# Fitting a Nanobody to Pyroglutamyl-Peptidase I

A surface that mixes charged side chains, hydrocarbon and exposed backbone requires a binder to cover nonpolar groups while supplying partners for any polar groups it buries. This site on pyroglutamyl-peptidase I from Bacillales posed that problem for a nanobody.

Target sequence: MEKLLLTGFEPFLSNPINPTMEVVQALNGKSIGQYEIIGHVLSVDFAKAPEQFLALVEEVKPTIIVSLGLAAGITKISPERVALNVKDGEKDNAGNAFEDAPIKEDGDVAYLSTLPIRKIVNRLNSAGYPTAISNSAGTYLCNNIMYEGLYYAAKNEAIRAAGFIHIPASFELAIEHGRIPGWSMRDLTAAIELALDVCVGKNAG

Starting nanobody: DVQLQASGGGSVQAGGSLRLSCVASQNISDIFIFGWYRQVPGSQRERVALIQEDFGAYAGSVEGRFTISRDNAKNSIYLQMNNLKPEDSAVYYCRAQDSDVYWGQGTQVTVSS

A model of the two together, with the target as the first chain:
């Protein structure tokens, strides 16, 4: 059975919950076609998360990598088109911050997602889940993990596709924040499961 | 299933140009991603260029020298290779990707110094 690696993130210090963690936990171990979903939650830590992610890729040996991140304040499921070779942004959970630093000194400036992001958008919108391609994943941990996955996949043909999807806040998180839009966890999970179904395609072998 | 046929390889001196063609057996209008990969003996295939719709991205080693393009009317994907270097010598493969992945057969490019 082929493996689809699905990653999410632990909660941030100011956010007691992270809907990507719940989605990953709900889908872990499920099968879609010839694929088993292998779900893992990554630390919000610029030093640890890339190491955890790459170690996990090496251990699982996935054919498809889908990474999830929370973008509090967005209203739509947002497959990301591009990852930039830049770390620049806010403090992580360990207090680290970077400014204009490369992710990989020897890496390309950018990598495009190899997920079928247009098909994901069309399928999810047809099913009633607002979805649109995002052209910037930012320059912090979400972008960093997306870049790491695409960098690895560009050098490892066994990985058929890799990419990143930002999701809106859950209702529970929206209540905690008070001024951001939310989705039900049921809809977030169903939308991502449908996105994974699109990624798997007819037959992966 | 999409079948891909790559052609246009050959021998050229450094500084020369070649244009690779990849013809698909079926209509390619609905295929979102195409790529060109290359392989030297003993190594895995590495991605050289990727085109998502009409938006292209390139490996740093070929940036500014290679151009990927698609012509949906001819069911074809092209790789224009300019200012070729000996290190560009490899077997080149086209790849089509949507939810499934399809590879073409390779075409040899040899660049002599």
């Amino acid at each position: 059975m082929e493996k689809l690696l699905l990653t999410g993130f632990e909660p941030f210090l100011s956010n007691p919950i992270n809907p990507t963690m719940e989605v990953v936990q709900a889908l872990n171990g499920k099968s879609i076609g010839q694929y088993e979903i292998i779900g893992h939650v990554l630390s919000v830590d610029f030093a640890k998360a890339p190491e955890q992610f790459l170690a996990l890729v090496e251990e699982v040996k996935p054919t498809i990598i889908v990474s999830l991140g929370l973008a509090a304040g967005i209203t739509k499921i947002s497959p990301e088109r591009v990852a930039l070779n830049v770390k620049d942004g806010e403090k992580d959970n360990a207090g680290n911050a970077f400014e204009d630093a490369p992710i990989k000194e020897d890496g390309d400036v950018a990598y495009l997602s190899t997920l079928p992001i247009r098909k994901i958008v069309n399928r999810l919108n047809s099913a009633g889940y607002p979805t649109a391609i995002s052209n910037s994943a930012g320059t912090y941990l979400c972008n960093n993990i997306m870049y790491e996955g695409l960098y690895y996949a560009a050098k490892n043909e066994a990985i058929r596709a890799a990419g990143f999807i930002h999701i809106p806040a859950s209702f529970e998180l929206a209540i905690e924040h008070g001024r951001i839009p939310g989705w039900s966890m049921r809809d977030l999970t169903a939308a991502i499961e449908l996105a994974l179904d699109v990624c798997v395609g007819k037959n992966a072998g | 299933d999409v079948q891909l046929q790559a052609s246009g390889g050959g021998s050229v001196q450094a500084g020369g140009s070649l244009r690779l063609s990849c013809v698909a057996s079926q209509n390619i209008s609905d295929i979102f991603i195409f790529g060109w990969y290359r392989q030297v003996p003993g190594s895995q295939r590495e991605r050289v260029a990727l085109i998502q719709e009409d938006f292209g991205a390139y490996a740093g080693s070929v940036e500014g020298r290679f151009t990927i393009s698609r012509d949906n009317a001819k069911n074809s994907i092209y790789l224009q290779m300019n200012n070729l270097k000996p290190e560009d010598s490899a077997v080149y493969y086209c790849r089509a990707q949507d939810s499934d992945v399809y590879w073409g057969q390779g075409t040899q490019v040899t660049v002599s110094s």

All structures and changes in binding were computed, not measured. Numbering runs sequentially along each chain, without an antibody convention.

Initially, the nanobody's first binding loop, CDR1, lay against target Thr114, Ile117 and Arg118. CDR2 met target Arg81, Leu112 and Ser113, while CDR3 reached target Thr114, Lys119, Arg160 and Val198. Each candidate was built from, and compared with, the best design so far, called the incumbent.

## 1. G56I

G56I was predicted to outperform the starting design and was carried forward. In CDR2, Gly56 had made no stable contact, and isoleucine only grazed target Leu112. Elsewhere, binder Gln44 gained packing and a hydrogen bond with target Glu157, and binder Glu53 formed a salt bridge with target Arg118. Replacing flexible glycine may have helped indirectly by steadying the loop.

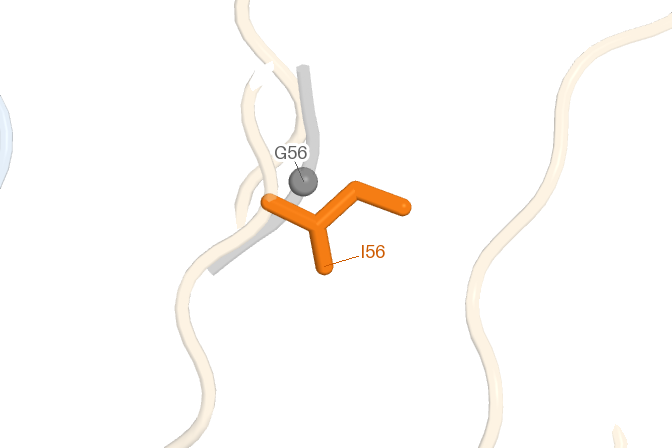
G56I, with old side chain gray and new orange; target residues, blue in close-ups, are too distant to appear here. Here and below, any dashes link polar atoms that lie close in one sampled model; the discussion ignores those that don't recur across predictions.

## 2. F55D

Predicted engagement of the target by the F55D variant waned sharply. Binder Phe55 had rested against target Arg81 and Leu112; with aspartate, the nanobody could not be reliably placed. A short, charged side chain probably could not replace the ring's packing.

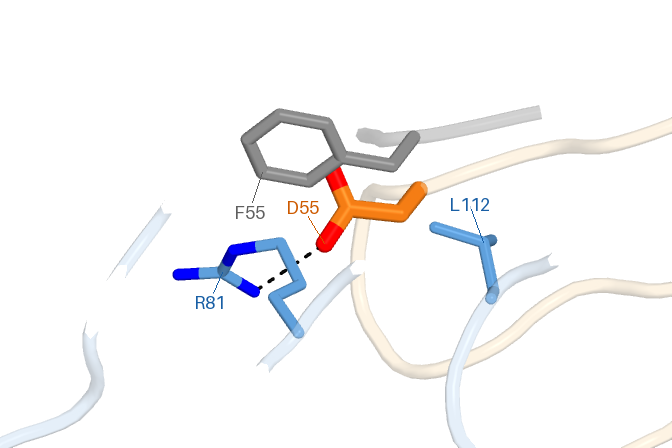
F55D beside target Arg81 and Leu112.

## 3. E53D+F55D+A57G

For E53D+F55D+A57G, the model expected binding to fall steeply, and no dependable complex emerged. The swaps shortened three CDR2 residues that together had bridged to target Arg118 and covered Arg81 and Leu112. F55D alone had already caused a large predicted loss.

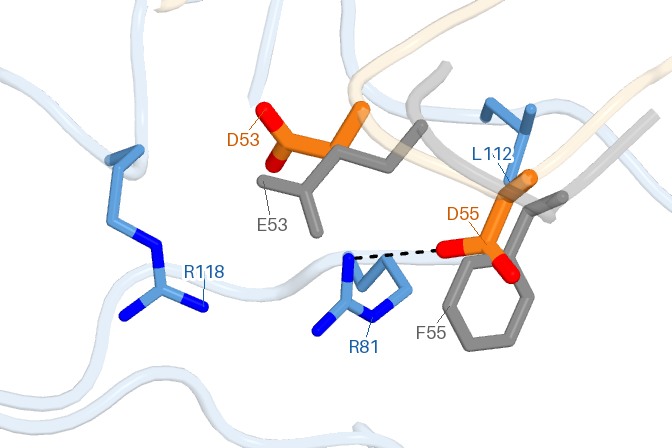
F55D and E53D with target Arg81, Leu112 and Arg118.

## 4. Q52N

Q52N was predicted to underperform the incumbent. Binder Gln52 had hydrogen-bonded to target Arg81 and the Ser113 backbone. Asparagine, one methylene shorter, kept the backbone bond and touched target Leu112 but lost the Arg81 bond, suggesting that reach mattered.

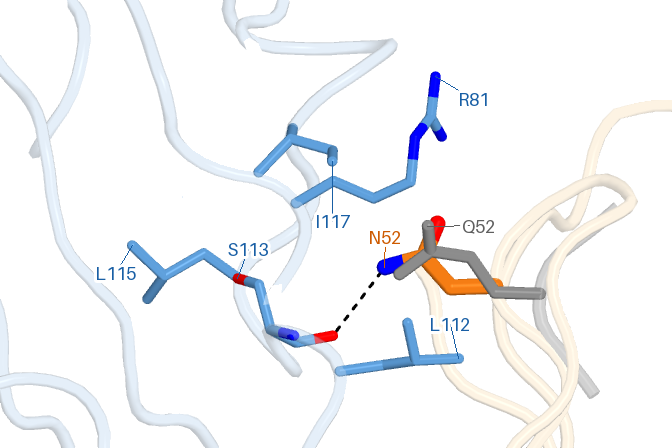
Q52N among target Arg81, Leu112 and Ser113.

## 5. L50Y

Modelled engagement by the L50Y variant persisted essentially unchanged, so the incumbent stayed. In CDR2, tyrosine preserved leucine's packing against target Leu112 and added a hydrogen bond to its backbone. The bond may only have repaid the cost of displacing water.

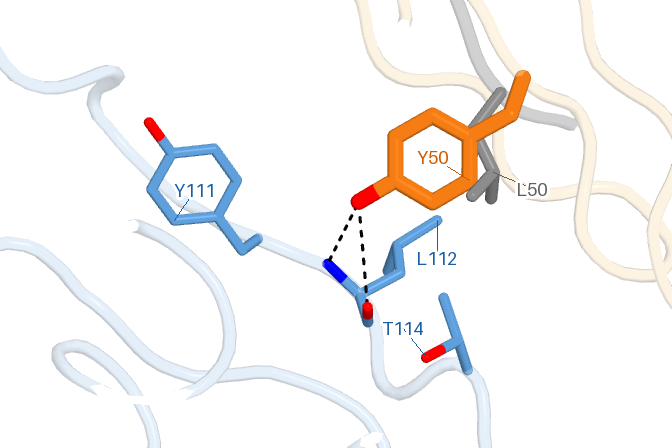
L50Y near target Tyr111, Leu112 and Thr114.

## 6. Q52I

For Q52I, the model expected binding to drop greatly and found no convincing orientation. Isoleucine's hydrocarbon side chain could supply neither of glutamine's hydrogen bonds, a likely cause.

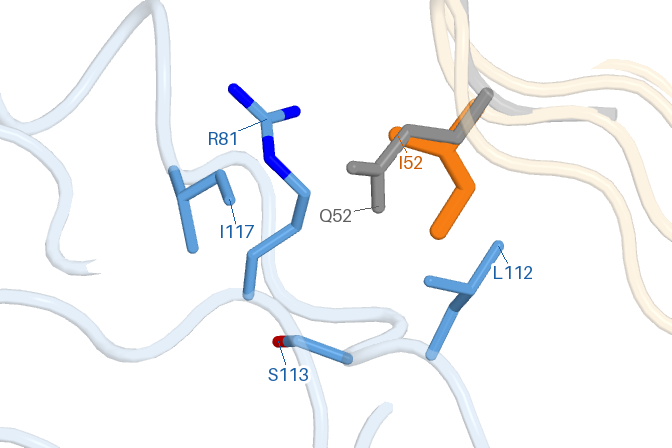
Q52I overlaid on the earlier pose, near target Arg81 and Ser113.

## 7. F32D+F34V+F55E

The set F32D+F34V+F55E roughly matched the incumbent in predicted binding and was not kept. In CDR1, Phe32 had covered target Ile117 and Arg118, whereas aspartate only brushed Arg118; position 34 made no lasting contact either way. Binder Glu55 retained packing against target Arg81 and Leu112, perhaps because glutamate reaches farther than aspartate. Framework Arg47 gained a salt bridge to target Asp108 and contact with Tyr111, possibly offsetting losses.

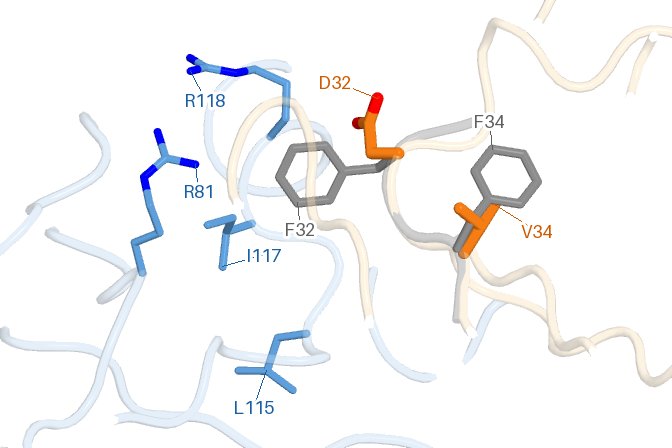
F32D and F34V with target Ile117 and Arg118.

## 8. F32L+D98P+D100G

Computed engagement by the F32L+D98P+D100G variant weakened severely, leaving no trustworthy structure. The swaps removed the CDR1 ring, a CDR3 salt bridge to target Lys119 and a side chain touching target Lys202. Their effects could not be separated.

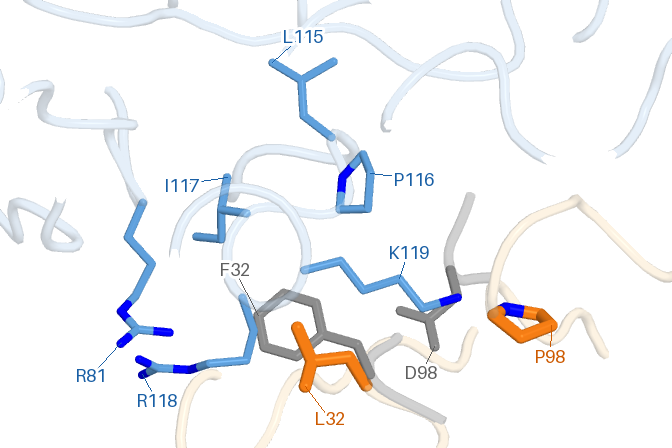
F32L and D98P overlaid on the earlier pose, near target Ile117, Arg118 and Lys119.

## 9. Q52D

For Q52D, the model expected binding to fall sharply, and placement became uncertain. Although opposite in charge to target Arg81, aspartate lacked glutamine's length and side-chain hydrogen-bond donor, which charge apparently could not replace.

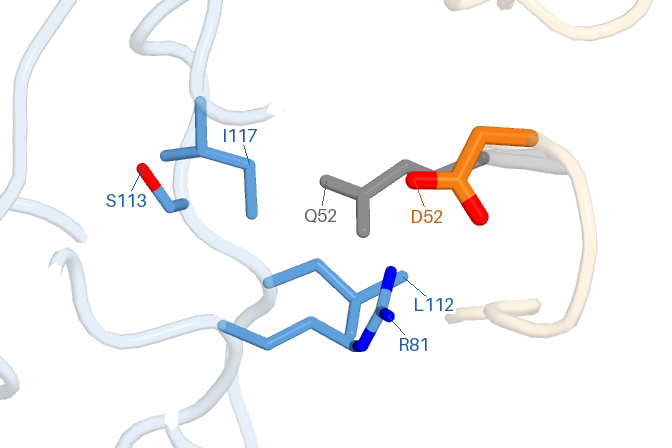
Q52D overlaid on the earlier pose, near target Arg81 and Ser113.

## 10. I33H+Q52Y+S99Q

The set I33H+Q52Y+S99Q was predicted to trail far behind the incumbent, with no reliable binding geometry. Binder Ile33 had touched target Thr114, and binder Ser99 had hydrogen-bonded to target Arg160 and Val198. Losing binder Gln52 was a plausible cause, though not isolated here.

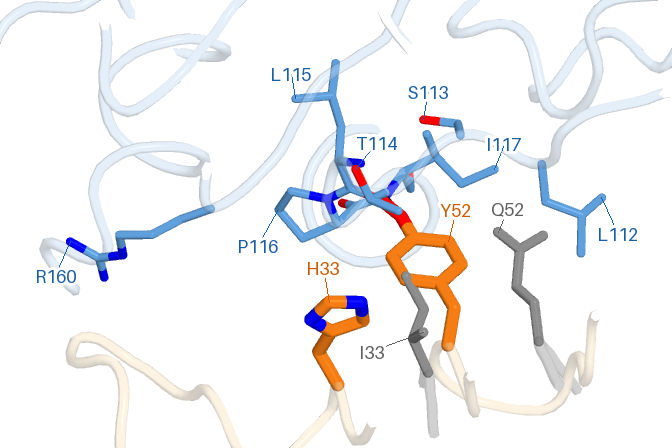
Q52Y and I33H with target Ser113, Thr114 and Ile117.

## 11. F32D

Predicted engagement by the F32D variant waned greatly. Binder residue 32 traded packing against target Ile117 and Arg118 for contact with Lys119, and binder Gln44 lost its packing against target Glu157. Lost nonpolar contact may have mattered, but the same swap had been tolerated in candidate 7, so its cost apparently depended on its companions.

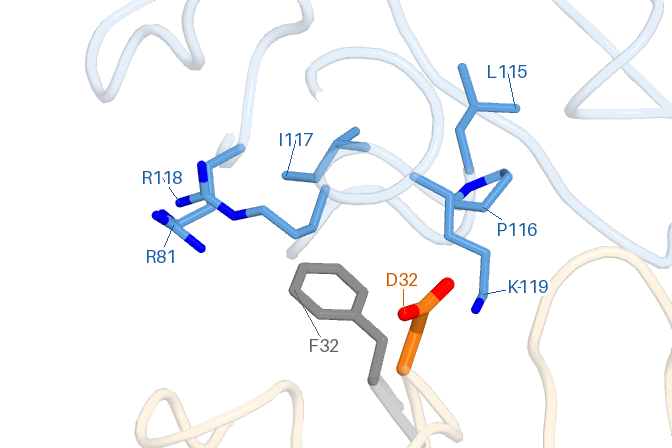
F32D beside target Ile117, Arg118 and Lys119.

## 12. F32Y+I33V+L50A

For F32Y+I33V+L50A, the model expected binding to rise, and this candidate became the incumbent. Yet all three positions loosened their contacts: binder Tyr32 had no stable partner, Val33 skimmed target Ser113 and Leu115, and binder Ala50 scarcely reached target Leu112.

Binder Arg47 gained a salt bridge to target Asp108 and packing against Tyr111. Binder Gln52 exchanged its bond to target Ser113 for contact with Ile117, while binder Phe55 lost contact with target Leu112. Smaller side chains may have let the interface resettle, but no single swap could be credited.

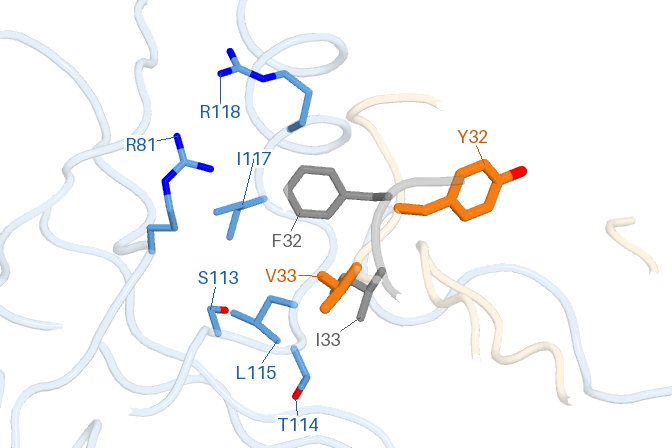
F32Y and I33V with target Ser113, Thr114, Leu115 and Ile117.

## 13. Q97N

Q97N was predicted to outperform the incumbent and was retained. In CDR3, glutamine had hydrogen-bonded to the backbones of target Thr114 and Arg160 and packed against Thr114. Asparagine kept only the Thr114 bond, so the contacts did not explain the gain.

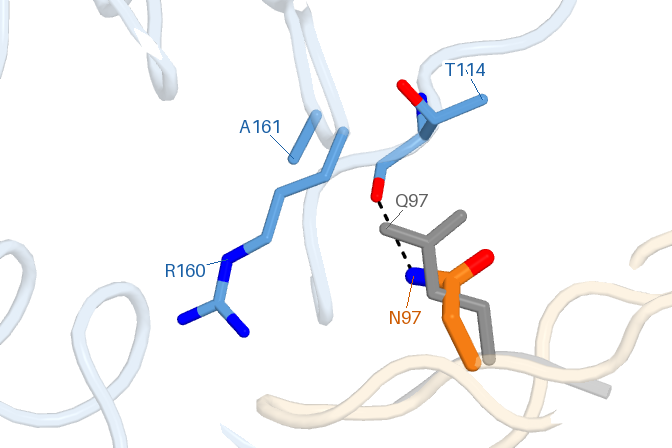
Q97N near target Thr114, Arg160 and Ala161.

## 14. V33L+Q52N+F55D

Modelled engagement by the V33L+Q52N+F55D variant declined steeply, and no credible complex formed. In the incumbent, Val33 made only glancing contacts, Gln52 bonded to target Arg81, and binder Phe55 lay against target Arg81, Leu112 and Asn135. Both CDR2 swaps had been unfavorable individually and probably contributed.

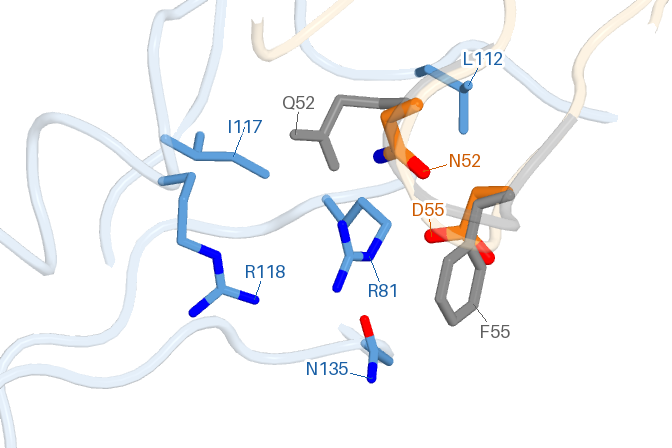
F55D and Q52N overlaid on the earlier pose, near target Arg81, Leu112 and Asn135.

## 15. V33I+F55L+I56P

For V33I+F55L+I56P, the model expected a large fall in binding and could not settle on an orientation. Binder Val33 and Ile56 had touched the target only lightly. Losing the binder's Phe55 ring or constraining CDR2 with proline could each have contributed.

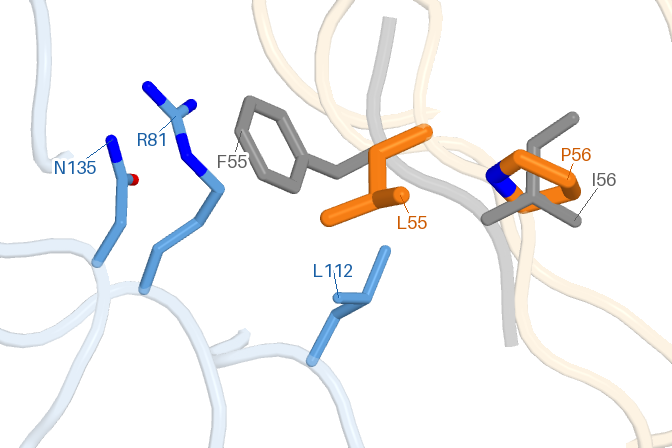
F55L and I56P overlaid on the earlier pose, near target Arg81, Leu112 and Asn135.

## 16. F55D

F55D, made on the updated incumbent, was predicted to underperform it by a wide margin. Again no reliable placement emerged, suggesting that the intervening swaps had not made packing against target Arg81, Leu112 and Asn135 dispensable.

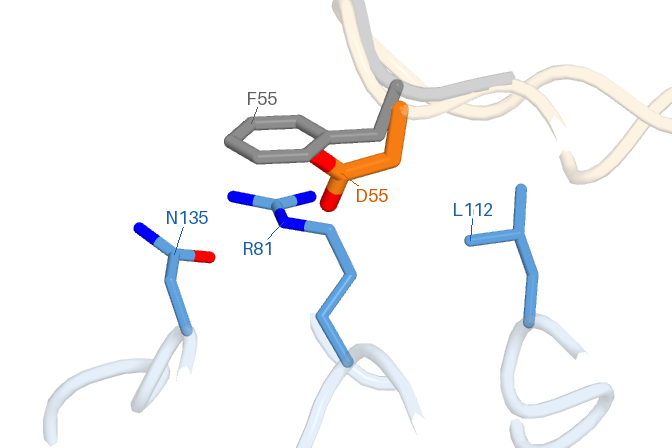
F55D overlaid on the earlier pose, beside target Arg81, Leu112 and Asn135.

## 17. V33L+F55D+A57G

Predicted engagement by the V33L+F55D+A57G variant waned, and the incumbent stood. The nanobody shifted, with its Leu33 against target Thr114 and further CDR1 contacts forming. Binder Asp55 made a salt bridge to target Arg81 but lacked the ring's contacts with Leu112 and Asn135. Binder Gly57 only grazed target Leu112, where alanine had packed, and binder Gln52 lost its bond to target Arg81. The new contacts apparently did not repay these losses.

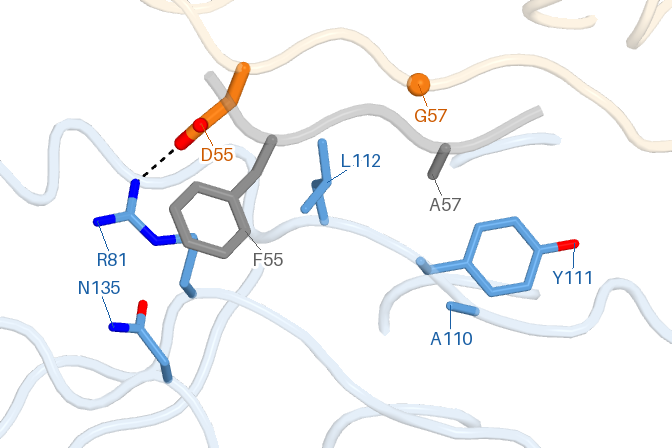
F55D and A57G with target Arg81, Leu112 and Asn135.

## The resulting design

Candidate 13 was best overall, carrying F32Y+I33V+L50A+G56I+Q97N. Its predicted binding far exceeded that of the start, and its interface was modelled with confidence.

Final nanobody: DVQLQASGGGSVQAGGSLRLSCVASQNISDIYVFGWYRQVPGSQRERVAAIQEDFIAYAGSVEGRFTISRDNAKNSIYLQMNNLKPEDSAVYYCRANDSDVYWGQGTQVTVSS

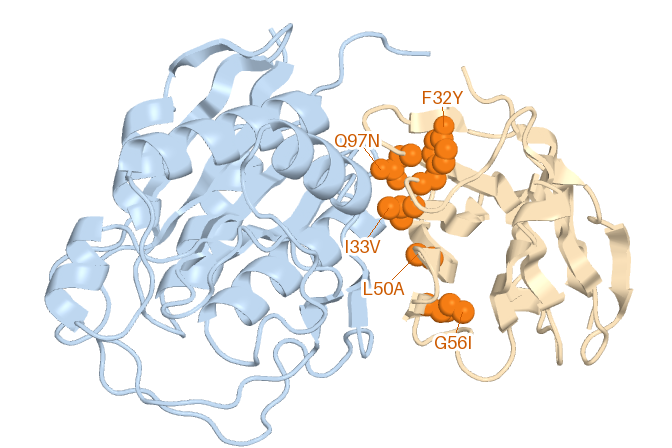
The final complex, with target pale blue, binder pale orange and side chains differing from the start as orange spheres.

The predictions favored a CDR2 with glutamine at 52, long enough to hydrogen-bond to target Arg81, and phenylalanine at 55, broad enough to cover target Arg81, Leu112 and Asn135. Alongside them, binder Glu53 paired with target Arg81 and Arg118, and binder Ala57 met target Leu112. Isoleucine was preferred to glycine at binder position 56, while Tyr32, Val33 and Ala50 were supported only as a set.

In CDR3, the favored design used the short amide of Asn97 at the target's Thr114 backbone, acidic Asp98 opposite target Lys119, and Ser99 and Arg95 for further backbone bonds. Its framework Arg45 and Arg47 complemented target Glu157 and Asp108, although these charge pairs were never tested individually.

The predictions argued against shorter or nonpolar side chains at binder position 52, aspartate at 55, and aspartate introduced alone at 32. Near this target's arginines, they favored reach and packing over simply adding negative charge.